Minibinder design against a (d)CMP kinase

The target was a (d)CMP kinase from the Parcubacteria group.

Target sequence: MNKRIAIIGISGSGKSTLSRKIAEKTRLPLFHMDTLYWKANWQAVPESEYLKAHELLVGRSEWIIEGYIDGKMANRLKNTDLVIYLDYSGFRCVWQLILRRLKYDKKNRPELPKEALERLKPSFFWMVLKGGERMGIEEAISNGNPTNLKRFYSYKQLKQFLAKEF

Starting binder: MDEEEEFEDEFYDEFQEIMEEFQEAVKNGGSKEKQEQIVSKFYKLLEKVTGKEKVSEEVIEELVSIFRAFMKFMQ

The predicted pose of the binder on its target:
Amino acid sequence: MNKRIAIIGISGSGKSTLSRKIAEKTRLPLFHMDTLYWKANWQAVPESEYLKAHELLVGRSEWIIEGYIDGKMANRLKNTDLVIYLDYSGFRCVWQLILRRLKYDKKNRPELPKEALERLKPSFFWMVLKGGERMGIEEAISNGNPTNLKRFYSYKQLKQFLAKEF
Amino acid sequence: MDEEEEFEDEFYDEFQEIMEEFQEAVKNGGSKEKQEQIVSKFYKLLEKVTGKEKVSEEVIEELVSIFRAFMKFMQ
Repeated sequence: MNKRIAIIGISGSGKSTLSRKIAEKTRLPLFHMDTLYWKANWQAVPESEYLKAHELLVGRSEWIIEGYIDGKMANRLKNTDLVIYLDYSGFRCVWQLILRRLKYDKKNRPELPKEALERLKPSFFWMVLKGGERMGIEEAISNGNPTNLKRFYSYKQLKQFLAKEF
Repeated sequence: MDEEEEFEDEFYDEFQEIMEEFQEAVKNGGSKEKQEQIVSKFYKLLEKVTGKEKVSEEVIEELVSIFRAFMKFMQ
């Protein structure tokens, strides 16, 4: 049985949505890396504190961890039962962010946080497209050498896997 | 479900072409006229995706504004 599941991918890949679906089906505790990175006042925690919190989280017996990863966090991938990598292109991830925004309407969906809108700044598109996030993910995979890594290049591939596995 | 995924894939190819044209314009220092043509293509693509519903117009203009600013930022 999968007890430790890592969900990784660049911004716009759909990690958070997928992680909630898997958590609902598996009843595993779900952790978002963003909640470790930001204090309540929107200040980033020091890197050493962030890495320590991550190490403690990875040491738990059961988890779904979705979100940011780089080579300094490869321990997340060393002892996972399943790594799900949403390995979509930068153009596709930007497109998915655009589609998400098109579906969002504050009058119809007031529950959606304003943060989703604010993340569609011009600099954010640059960050997604220049490949820094992807390089960090690949370094983590190389350093962690996960035994059960599933890469998905399209939503169709992902859905077929989810129907079989979950 | 399957229709929604195929619909999204159908329009992605057009989006990818717009982004490739954008990258070429940035690389070659495209004219302001060329940049506005690319923005116009993006606007028309968004209208196709939404089916031109009035609820979406405000969001479309927001996304076009962000896209235009991104083009300017990249120069």

All structures and effects of sequence changes described here were computed predictions, not measurements.

Round 1. The starting binder, the initial reference, received F15N in helix 1 and F42M in helix 2. F15 had lain against target F91, V94, W95 and I98, and F42 against I98. With these replacements, the binder was predicted to hold the target far less firmly. The pose shifted: N15 hydrogen-bonded to target W95 and Q96, and M42 met W95. Removing two aromatic rings from a hydrophobic patch probably undermined the original fit.

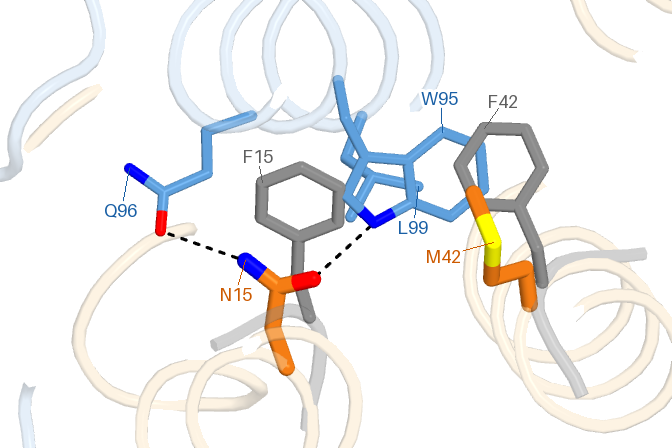
F15N and F42M near target W95, Q96 and L99, with the old binder laid onto the new pose (old side chains gray, new ones orange, target residues blue). Throughout, dashed lines are the polar contacts of just the one model drawn; the description keeps to bonds found in a majority of the models.

Round 2. Y12R in helix 1 accompanied V55Y in a loop. Y12 had hydrogen-bonded to target S89 and the R92 backbone while touching F91, R92 and W95; V55 had no steady contact. The predicted consequence was weakened binding. R12 brought a positive charge close to target R92, binder D9 lost its salt bridge to that arginine, and Y55 only grazed the target. Charge repulsion was a plausible cause.

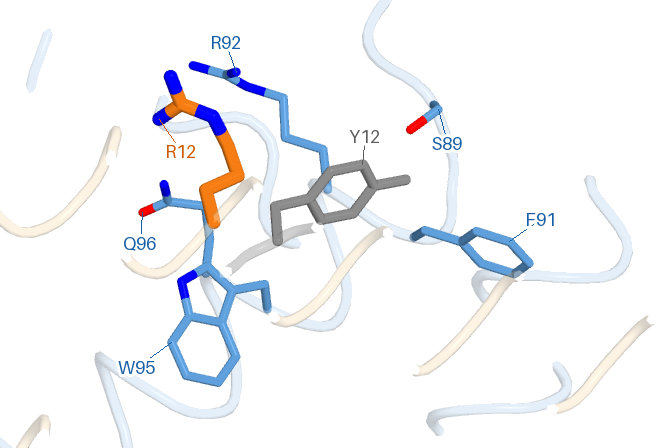
Y12R beside target S89, F91, R92 and W95.

Round 3. Y12F removed the hydroxyl that bonded to target S89, while T50V changed a helix 2 residue resting on target L102. Together they yielded a binder predicted to be equivalent to the reference, which stayed unchanged. F12 still covered target F91, R92 and W95, and V50 still met L102. The ring at position 12 therefore seemed to matter more than its hydrogen bonds.

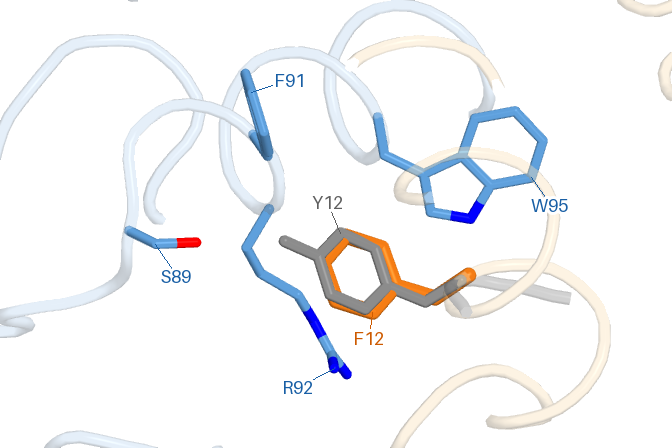
Y12F beside target S89, F91, R92 and W95.

Round 4. E5Q and E8V removed two negative charges from helix 1, where E5 had touched target Y155 and E8 target L99. The variant likely ranked above the reference in predicted binding and became the new reference. Q5 kept Y155 and hydrogen-bonded to target R92. V8 lay against target Q96 and L99, with a backbone hydrogen bond to W95, and binder D2 gained bonds to target Y155 and K159. Valine plausibly suited the leucine surface better than glutamate, although neither replacement was tested alone.

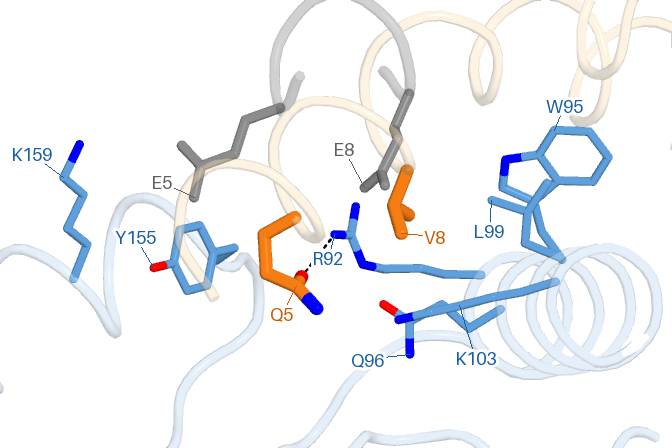
E5Q and E8V among target R92, W95, Q96, L99 and Y155.

Round 5. E4L and D9E altered helix 1 residues that had formed salt bridges with target K103 and R92, respectively. The modelled binder held the target about as firmly, and neither replacement was kept. E9 preserved the R92 bridge, L4 touched target L99 and K103, and binder E3 took over the K103 bridge. Such gains may have offset losses, including the bond from binder Q5 to target R92.

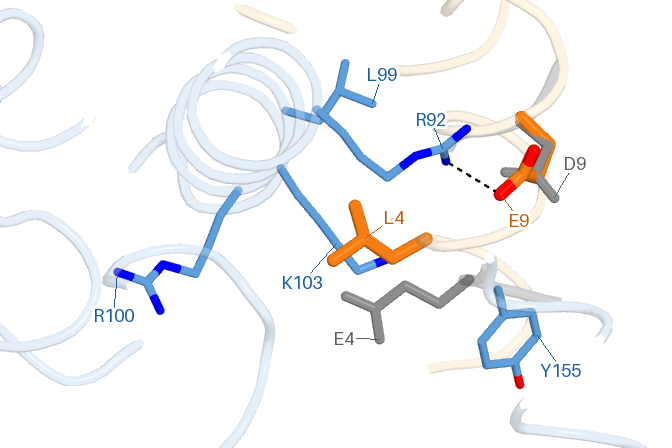
E4L and D9E near target R92, L99 and K103.

Round 6. F11W in helix 1 was paired with F73I in helix 3. F11 had scarcely reached target W95, and F73 had rested on target W126. The computed consequence was preserved binding, leaving the reference in place. W11 settled against W95, and I73 met target P122 and W126, while binder F70 lost P122. Hydrophobic contact seemed to have been redistributed without net benefit.

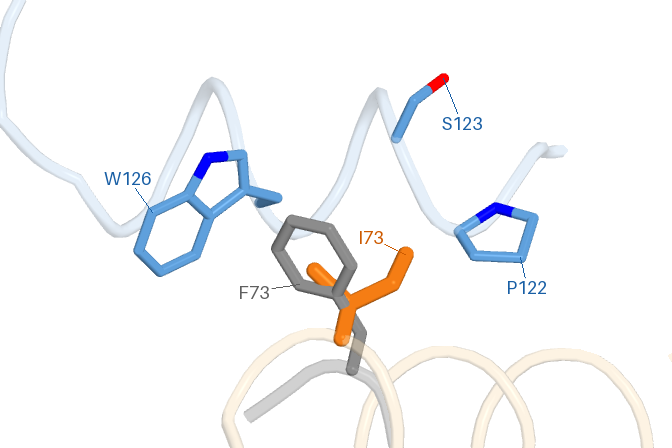
F73I beside target P122, S123 and W126.

Round 7. E20L changed a helix 1 residue that had only brushed target F91. S56Y changed a loop serine that had hydrogen-bonded to target D105 and touched K107. The pair yielded a far looser binder in the prediction. No reliable pose emerged, so contacts could not explain the result. Tyrosine may have fitted the loop site poorly, but E20L could also have contributed.

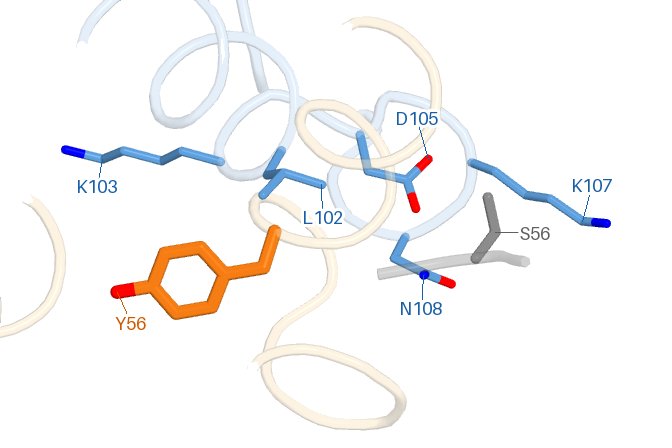
S56Y near target D105, K107 and N108, with the variant laid onto the earlier design's pose.

Round 8. Q5V and F11I both lay in helix 1. Q5 had bonded to target R92 and touched Y155, whereas F11 had minimal contact with target W95. The variant likely ranked below the reference in predicted binding. V5 kept Y155 but could not hydrogen-bond through its side chain, and although I11 reached W95, binder M1, F7 and V8 each lost an interaction. The start of the helix may have needed a polar anchor at position 5.

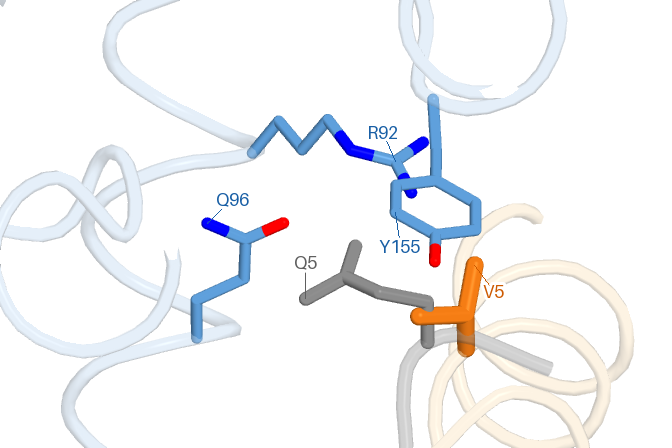
Q5V near target R92, Q96 and Y155.

Round 9. E4L returned, this time with V59R in helix 3. E4 had paired with target K103, and V59 had touched target R101, L102 and D105. The binder was expected to hold the target just as firmly, and the reference stood. L4 met target L99, R100 and Y104. R59 formed a salt bridge with target D105 and a hydrogen bond to the L102 backbone, but sat near the positive R101, so attraction and repulsion may have balanced.

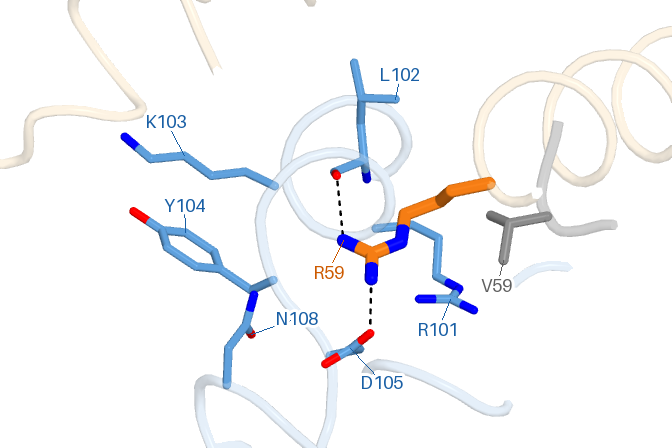
V59R among target R101, L102 and D105.

Round 10. F70W and F73N changed helix 3, where F70 had contacted target P122, F125, W126 and L129, and F73 target W126. The predicted consequence was weaker binding. W70 reached toward target V94 and L120, keeping P122 and F125, while N73 touched only P122. Neither now covered W126. The larger ring and the polar amide probably matched this hydrophobic surface less well, despite new contacts elsewhere.

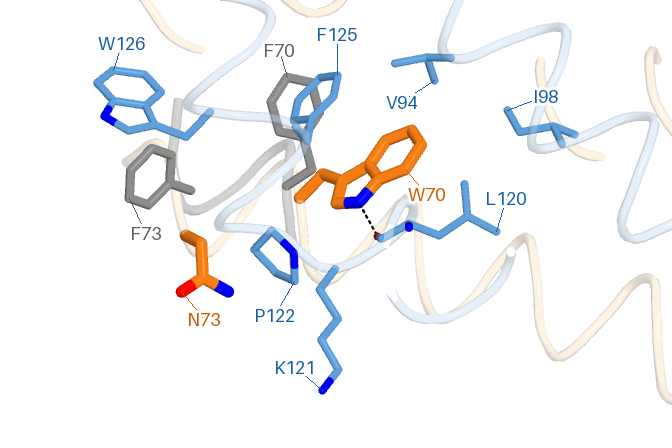
F70W and F73N near target V94, L120, P122, F125 and W126.

Round 11. D9Y replaced the helix 1 partner of target R92, and K54Y a loop residue whose backbone had bonded to target N108. These replacements yielded a binder computed to be much looser. Its placement was too uncertain to read contacts from. Losing the negative charge beside R92 was one possible cause, consistent with the tolerance of D9E, but the effect of K54Y could not be separated.

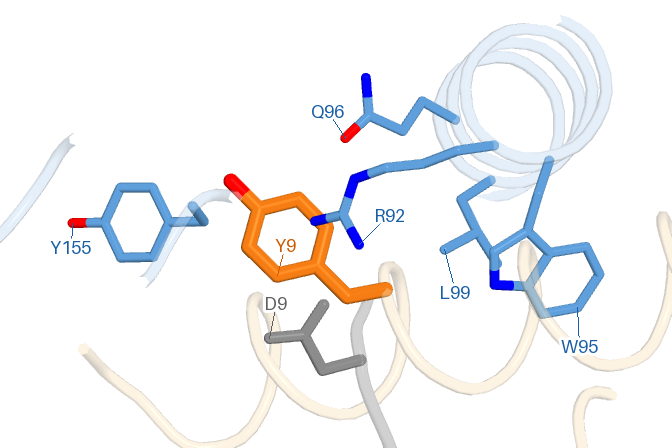
D9Y near target R92, W95 and Q96, with the variant laid onto the earlier design's pose.

Round 12. V8L and F15K were made in helix 1. V8 had contacted target W95, Q96 and L99, and F15 the patch formed by target F91, V94, W95 and I98. The variant likely ranked far below the reference in predicted binding. The model found no dependable arrangement. Burying a lysine among nonpolar residues would be costly, though the larger L8 may also have interfered.

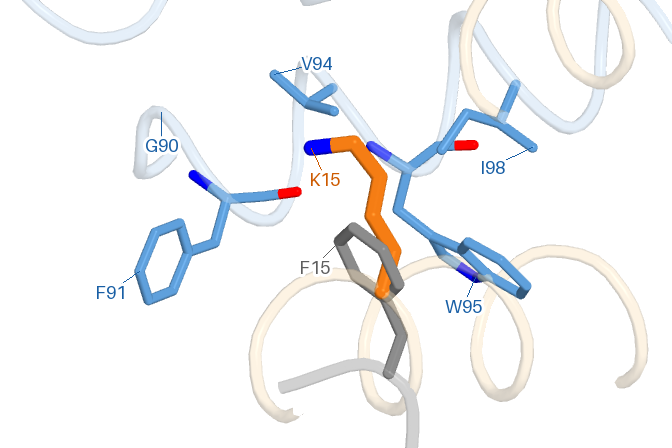
F15K near target F91, V94, W95 and I98, with the variant laid onto the earlier design's pose.

Round 13. F15L put a smaller hydrophobic side chain at that same patch, and S56G removed the loop hydroxyl that had bonded to target D105. The binder was predicted to hold the target much less firmly. Again, no trustworthy pose was available. All three replacements of F15 had fared badly, suggesting a need for its ring, but each had a companion, and here glycine may have loosened the loop.

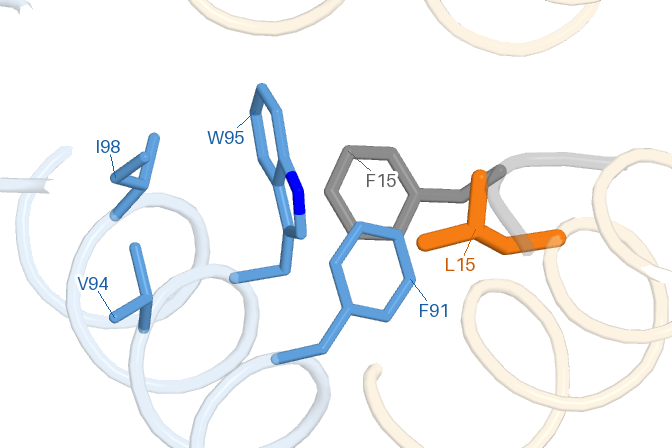
F15L near target F91, V94, W95 and I98.

Round 14. Q23K changed a helix 1 residue touching target F91, and V55A shortened a loop residue that now rested on target L102. The modelled consequence was essentially unchanged binding, so neither was adopted. K23 and A55 kept those contacts, and binder V49 also reached L102. Both positions appeared to accommodate some variation.

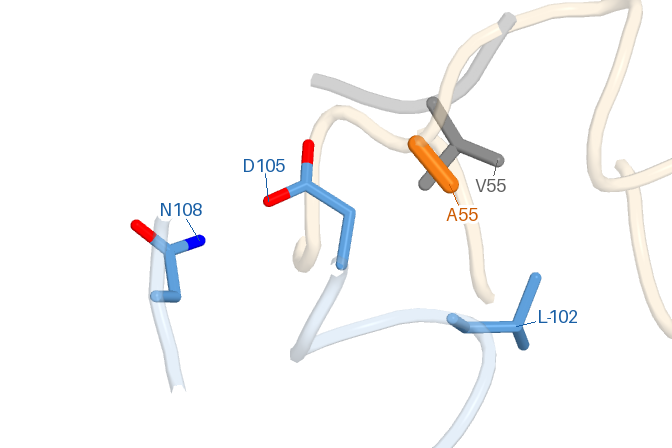
V55A near target L102, D105 and N108.

Round 15. S56H in the loop accompanied E62Q in helix 3. S56 had bonded to target D105 and touched K107, while E62 had formed a salt bridge with target R101. The pair yielded a binder predicted to match the reference, which was retained. H56 kept both backbone and side-chain bonding to D105, and Q62 hydrogen-bonded to R101. Preserving these polar links probably sufficed, even without the charge at position 62.

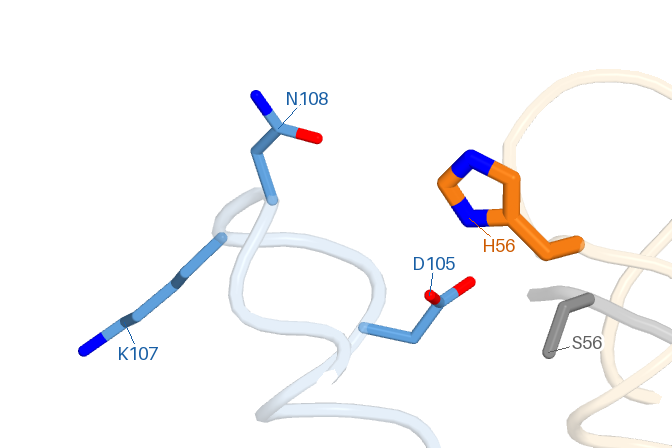
S56H near target D105, K107 and N108.

Round 16. V59R was combined with F73L, both in helix 3. V59 had contacted target R101, L102 and D105, and F73 target W126. The variant likely ranked above the reference in predicted binding and replaced it. R59 lay against R101 and D105 without its earlier salt bridge, and L73 met target P122. Farther away, binder Q5 gained a bond to target Q96, and binder E6 paired with target K159 as D2 let go. These contacts offered no clear explanation, and V59R had given no net gain alongside E4L, so neither replacement could be credited alone.

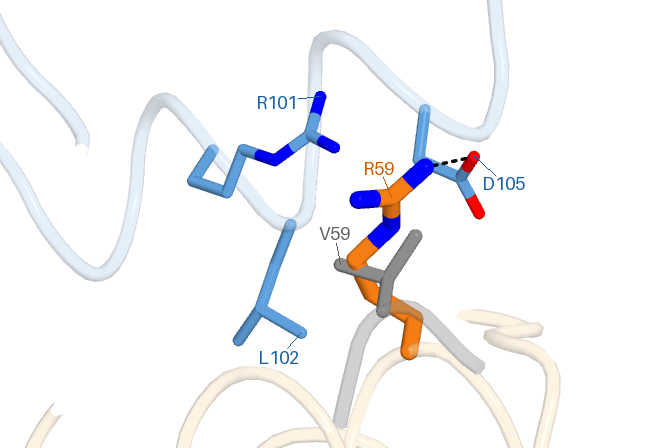
V59R beside target R101, L102 and D105.

The best design carried E5Q, E8V, V59R and F73L. Its predicted binding was far better than that of the starting binder, with a confidently modelled interface.

Final binder: MDEEQEFVDEFYDEFQEIMEEFQEAVKNGGSKEKQEQIVSKFYKLLEKVTGKEKVSEERIEELVSIFRAFMKLMQ

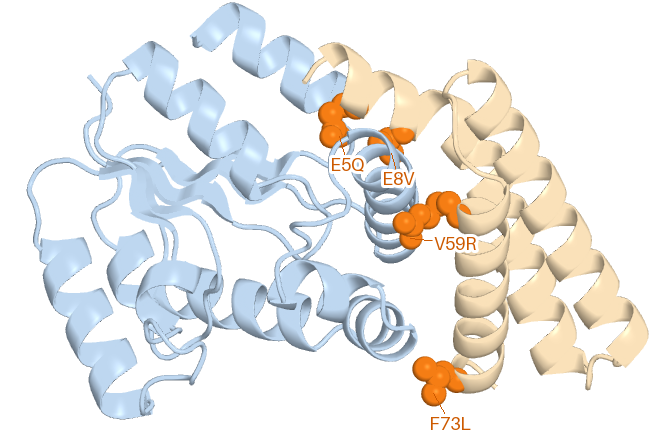
The final complex, with the target pale blue, the binder pale orange and the side chains that differ from the start as orange spheres.

The predictions favored hydrophobic coverage of the target's helical surface. Binder F15 and an aromatic residue at position 12, tyrosine or phenylalanine, covered target F91 and W95, supported by helix 2 and by L63 against target I98 and L102. Binder F70 covered target F125, W126 and L129, while position 73 accepted phenylalanine, isoleucine or leucine.

Around this core, the predictions favored an acidic residue at binder position 9 for target R92, and glutamine at position 5 together with valine at position 8. Serine or histidine at position 56 could bond to target D105, and glutamate or glutamine at position 62 to target R101. Arginine at position 59 was part of an improvement only alongside L73.

The changes to avoid were replacing binder F15, placing a positive charge at position 12, removing the polar groups of Q5, D9 or S56, and combining W70 with N73. Every round involved a pair of replacements, so these preferences for individual positions remained inferences.